Engineer: The target is a SnoaL-like domain protein from Bacteria.
Target sequence: MDKTDANKALVADFVRDVLRGENPDKLPEYIAGEDYIQHNVDIADGLTGLTTAFAAMAEQGVAMVYDKVFKVLGQGNFVLVLGDGEFGGKPVAFYDLFRVADGKIAEHWDIIEEIPAESEWANTNGKL
Starting binder sequence: NEEDEEEEEEFDKIILRIFAKIIKKMSEEQLERRIKRAKKKIEKLENEDGDEDSSEKYTDLRFLRIMLSYMQRRYNKYIKKKKQ
Everything said here about structure or binding is computed by prediction, and none of it has been measured. Trial 1 is E56→S, in the binder's third helix. How does the variant bind compared with the working design?

Analyst: It is predicted to bind just as the working design does, so the starting sequence stays. E56 forms a salt bridge with the target's K3 and packs against the target's N77. S56 is short and uncharged, so the salt bridge goes and only a faint contact with N77 remains. The likely reading is that this charge pair adds little to the predicted binding.

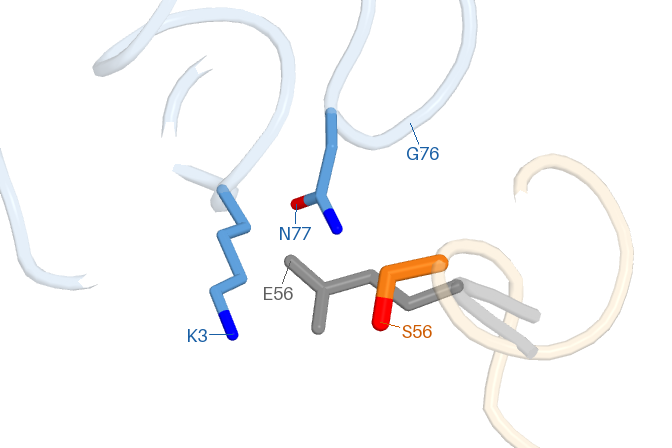
Close-up of E56→S with target residues K3, G76 and N77; the old side chain is gray, the new one orange and the target blue. In every panel, a dashed line is a polar contact in that particular model; the text follows the consensus of the predictions, so the two can differ.

Engineer: Trial 2 is D53→I, in the loop before helix 3. An acid gives way to a greasy side chain. Gain, loss or wash?

Analyst: A wash, by prediction, and the working design is unchanged. D53 packs against target K3 and forms a salt bridge with it, while I53 has no lasting contact with the target. Elsewhere, binder E56 now packs on K3, and binder F63 loses its contacts with target L97 and W109. Isoleucine cannot pair with a lysine's charge, yet the prediction hardly moves, so this salt bridge also seems to count for little.

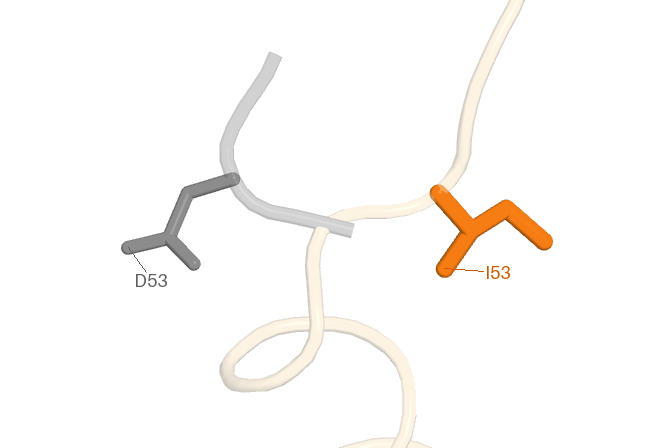
Close-up of D53→I, with the old binder laid onto the new pose and no target residue near enough to be drawn.

Engineer: Trial 3 is E8→A, in helix 1. Does trimming that side chain strengthen or weaken the complex?

Analyst: Neither, as far as the prediction can tell, and the working design stays put. E8 packs against target Q75, and A8 is too small to keep more than a trace of that contact. The salt bridge between binder D53 and target K3 disappears as well. Presumably the packing from position 8 is peripheral here.

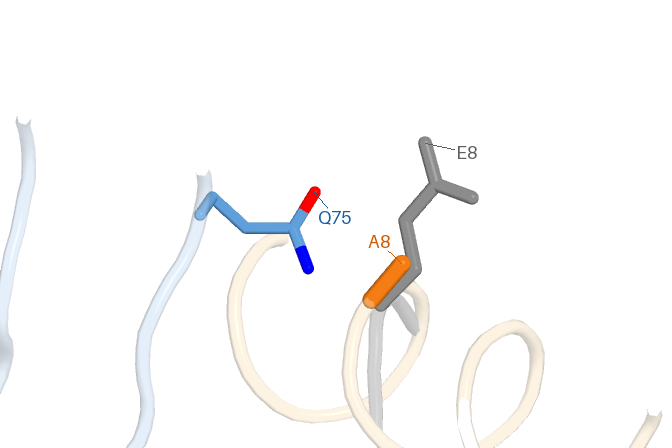
Close-up of E8→A with target residue Q75.

Engineer: Trial 4 is F19→I, further along helix 1. A large aromatic becomes a smaller aliphatic. How does the variant compare?

Analyst: The model expects it to bind about as well as the working design, which is kept. F19 packs on target L97 and W109, and I19 holds neither steadily. Binder D12 and R62 each gain a hydrogen bond to target Q75, while the D53 salt bridge with K3 is lost. The new hydrogen bonds may offset the missing aromatic packing, but the contacts can't settle that.

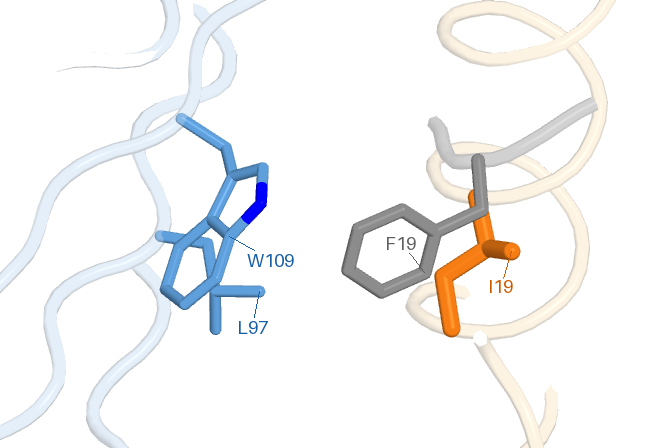
Close-up of F19→I with target residues L97 and W109.

Engineer: Trial 5 is I14→L, also in helix 1. The two side chains have the same atoms in a different shape. Gain, loss or wash?

Analyst: A predicted loss, of plain size, so I14 is retained. Both I14 and L14 pack on target L80 and L82, and binder I18 even adds a contact with L80. The contact list doesn't explain the drop. A difference in how the two shapes fill the space is possible, but that is only a guess.

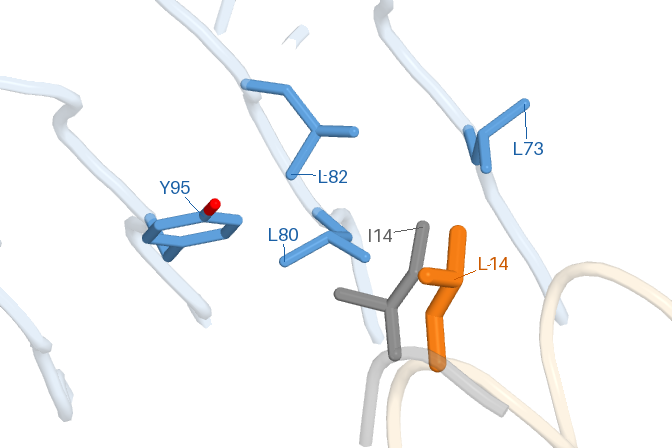
Close-up of I14→L with target residues L73, L80, L82 and Y95.

Engineer: Trial 6 is F11→M, in helix 1. A rigid aromatic ring is swapped for a flexible, unbranched chain. Does it strengthen or weaken the complex?

Analyst: It strengthens the complex by a wide margin in the prediction, and the variant becomes the working design. F11 and M11 touch the same target residues: L73, G74, Q75, F78, V79 and L80. The differences lie elsewhere. Binder D12 gains a hydrogen bond to Q75, I22 packs on target H39, and K25 packs on target V41. In exchange, the D53 salt bridge with K3 goes, as do the contacts of F63 with L97 and W109. Methionine's flexibility may suit this patch better than a ring, though the shared contacts don't prove it.

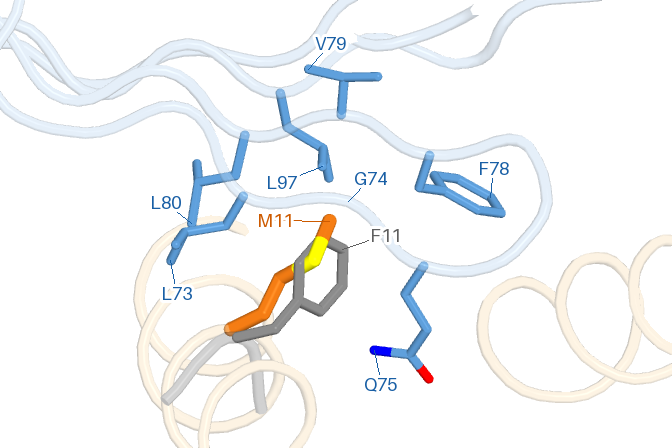
Close-up of F11→M with target residues L73, G74, Q75, F78, V79, L80 and L97.

Engineer: With M11 in place, trial 7 is I14→W. That puts a much bulkier aromatic at position 14. How does it bind relative to the working design?

Analyst: Far more weakly, according to the prediction, so I14 stays. W14 keeps the packing on target L80 and L82 and adds Y95. But the hydrogen bond from binder D12 to target Q75 is lost, along with the salt bridge from binder R17 to target E113. Binder I22 trades its contact with H39 for one with I111. Tryptophan is probably too large for this spot and disturbs its surroundings.

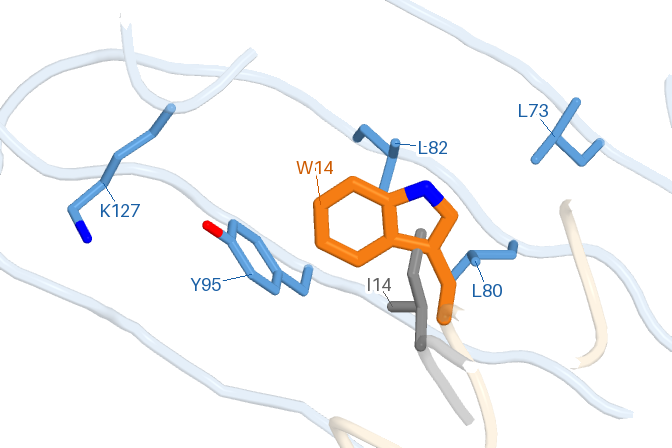
Close-up of I14→W with target residues L73, L80, L82, Y95 and K127.

Engineer: Trial 8 is M11→R, a positive charge at position 11. Gain, loss or wash?

Analyst: A large predicted loss, and M11 is kept. M11 packs across target L73, G74, Q75, F78, V79 and L80. For R11 the model can't settle on a trustworthy binding pose, so there are no new contacts to read. The likely reason is that a charged side chain is poorly suited to a patch this rich in hydrophobic residues.

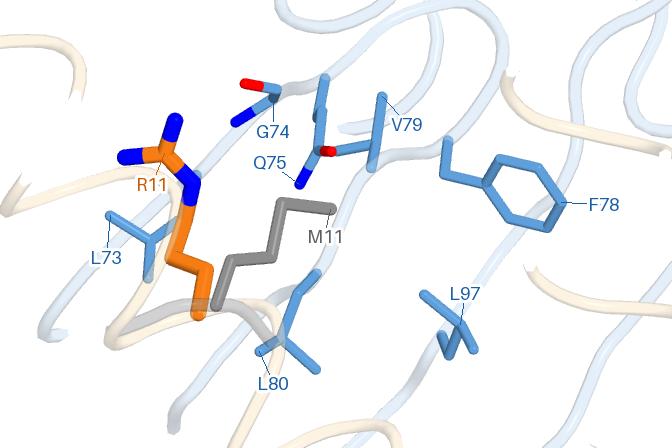
Close-up of M11→R, laid onto the earlier design's pose, with target residues L73, G74, Q75, F78, V79, L80 and L97.

Engineer: Trial 9 is T59→N, in helix 3. One small polar residue replaces another. Does it strengthen or weaken the complex?

Analyst: It is predicted to do neither, and the working design carries on as before. T59 packs on target Q75 and F78. N59 still packs on F78, and its side chain hydrogen-bonds to the backbone of Q75 and to N77. Meanwhile, binder E10 no longer packs on target K71. Asparagine's extra polarity plausibly explains the new hydrogen bonds, but they bring no clear predicted benefit.

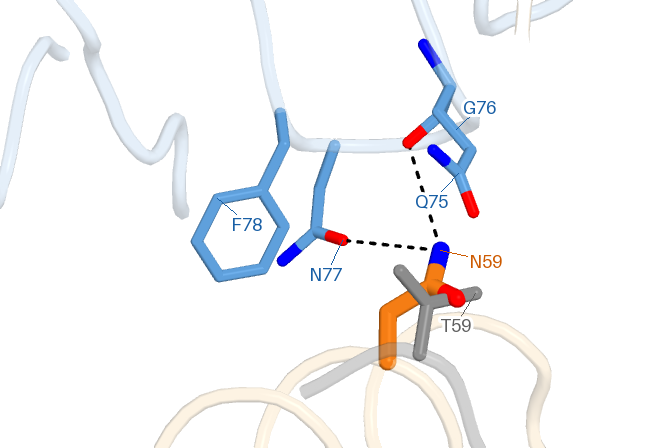
Close-up of T59→N with target residues Q75, G76, N77 and F78.

Engineer: Trial 10 returns to position 56, this time with E56→L, a hydrophobic side chain instead of an acid. How does the variant bind?

Analyst: Its predicted binding matches that of the working design, which doesn't change. In this version of the design, E56 packs on target K3, G76 and N77 without a salt bridge, and L56 packs on the same three residues. With the contacts preserved, the charge at this position appears to matter little.

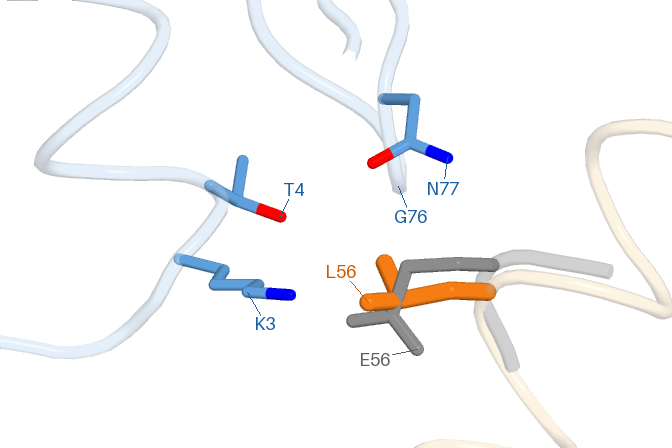
Close-up of E56→L with target residues K3, T4, G76 and N77.

Engineer: Trial 11 is D12→G, in helix 1, which removes the side chain altogether. Gain, loss or wash?

Analyst: A loss, the model expects, of plain size, so D12 remains. The D12 side chain makes a hydrogen bond to target Q75, and G12 has no side chain to replace it. Binder K25 also stops packing on target V41. The missing hydrogen bond is a reasonable explanation, although the two changes can't be separated.

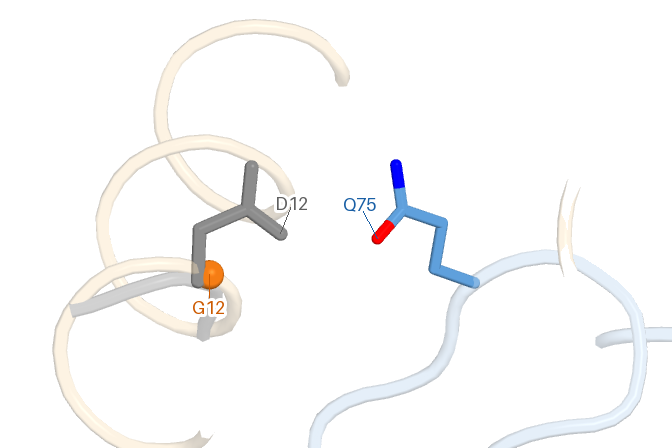
Close-up of D12→G with target residue Q75.

Engineer: Trial 12 is M11→I. It is still hydrophobic, but shorter and branched. Does it strengthen or weaken the complex?

Analyst: It weakens the complex greatly in the prediction, and M11 stays. I11 still packs on target L73, G74 and Q75 but loses F78, V79 and L80. Also gone are the D12 hydrogen bond to Q75, the K25 contact with V41 and the T59 contact with Q75. Binder R17 now sits near target K127, which carries the same charge. Isoleucine is probably too short to cover the whole patch.

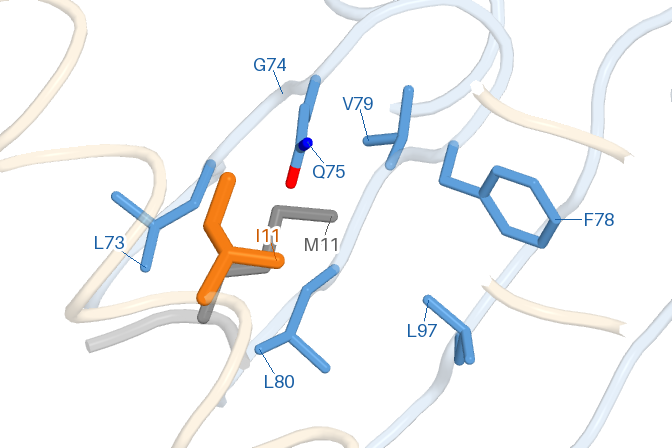
Close-up of M11→I with target residues L73, G74, Q75, F78, V79, L80 and L97.

Engineer: Trial 13 is M67→F, in helix 3. Here a flexible chain becomes an aromatic ring. How does it compare with the working design?

Analyst: It is predicted to bind more tightly, and it becomes the working design. M67 makes only marginal contact with target H39 and W109, whereas F67 packs firmly on both. Binder E8 gains a hydrogen bond from its backbone to Q75, R37 packs on target I37, and the D60 side chain hydrogen-bonds to the backbone of N77. T59 loses its contact with F78. An aromatic ring probably suits the aromatic surfaces of H39 and W109.

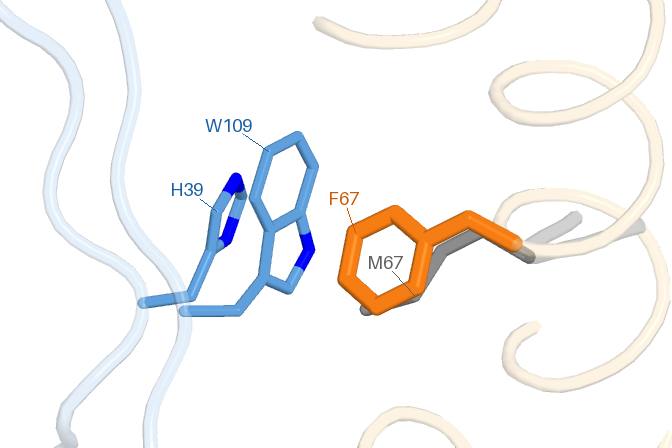
Close-up of M67→F with target residues H39 and W109.

Engineer: Trial 14 tries M11→I again, now with F67 present. Gain, loss or wash?

Analyst: A large loss once more, by prediction, so M11 is kept. I11 packs on target L73, G74, Q75 and L80, but not on F78 or V79. The hydrogen bonds to Q75 from the E8 backbone and the D12 side chain both vanish, and R37 leaves I37. As before, the shorter side chain seems unable to cover the patch.

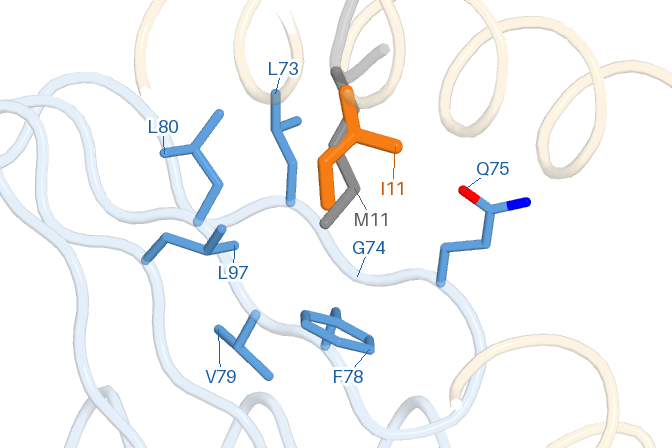
Close-up of M11→I in the F67 design with target residues L73, G74, Q75, F78, V79, L80 and L97.

Engineer: Trial 15 repeats E56→S in this newer background. Does it strengthen or weaken the complex?

Analyst: Neither, the prediction says, and the working design holds. E56 packs on target K3 and G76, while the smaller S56 only grazes G76 and N77. Losing that packing seems to cost little, in keeping with the other substitutions at this position.

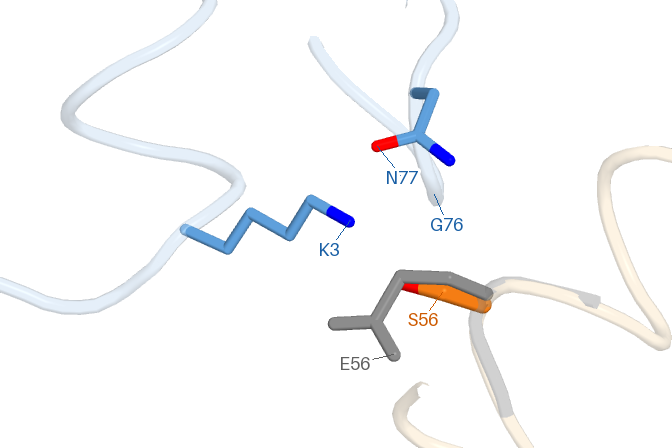
Close-up of E56→S in the F67 design with target residues K3, G76 and N77.

Engineer: Trial 16 is F63→Y, in helix 3, which adds a hydroxyl to the ring. How does the variant bind?

Analyst: Just as the working design does, in the model's estimate, so F63 stays. F63 packs on target Q75 and F78. Y63 keeps F78 and forms a hydrogen bond to Q75, while the E8 backbone loses its own hydrogen bond to Q75. One polar contact may simply be replacing another.

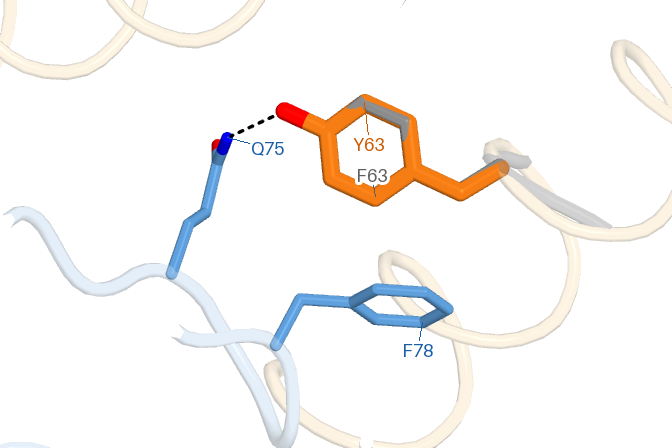
Close-up of F63→Y with target residues Q75 and F78.

Engineer: Trial 17 is E8→D, the same charge on a shorter side chain. Gain, loss or wash?

Analyst: A predicted wash, with the working design unchanged. E8 and D8 both pack on target Q75, and both keep the backbone hydrogen bond to it. The salt bridge between binder E7 and target K8 is lost, with no clear predicted cost. Keeping the charge and the local contacts may be why so little changes.

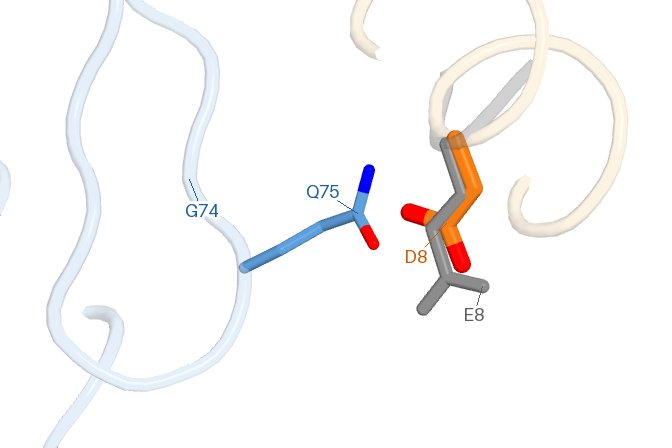
Close-up of E8→D with target residues G74 and Q75.

Engineer: Which design stands as the overall best?

Analyst: The one carrying F11→M and M67→F, predicted to bind far better than the start.
Final binder sequence: NEEDEEEEEEMDKIILRIFAKIIKKMSEEQLERRIKRAKKKIEKLENEDGDEDSSEKYTDLRFLRIFLSYMQRRYNKYIKKKKQ

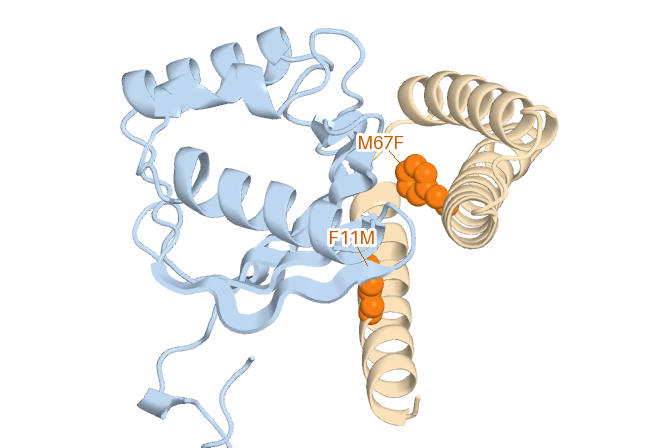
The whole final complex, with the target in pale blue, the binder in pale orange and the side chains that differ from the start as orange spheres.

Engineer: What does this target want from a binder?

Analyst: The predictions favor a hydrophobic first helix laid along the target's strands, with position 11 the most sensitive spot tested. There, methionine is favored over phenylalanine, and isoleucine and arginine are both predicted to be far worse. The patch around L73, F78, V79 and L80 seems to want a long, flexible, uncharged side chain. Position 14, facing L80 and L82, favors isoleucine: leucine is predicted to be weaker, and tryptophan much weaker.

At position 12, aspartate is favored over glycine, probably for its hydrogen bond to Q75. In helix 3, phenylalanine at position 67 is favored over methionine, and its packing on H39 and W109 is the likely reason, though other contacts shift too.

Other positions look forgiving for the substitutions tried: 8, 19, 53, 56, 59 and 63. A new hydrogen bond or a lost salt bridge there brings no clear predicted change. The final model also pairs binder E10 with target K71, and binder R17 and K21 with target E113, but no trial changes those residues, so their importance remains open.

The main things to avoid are a charge or a short, branched side chain at position 11, and bulk at position 14.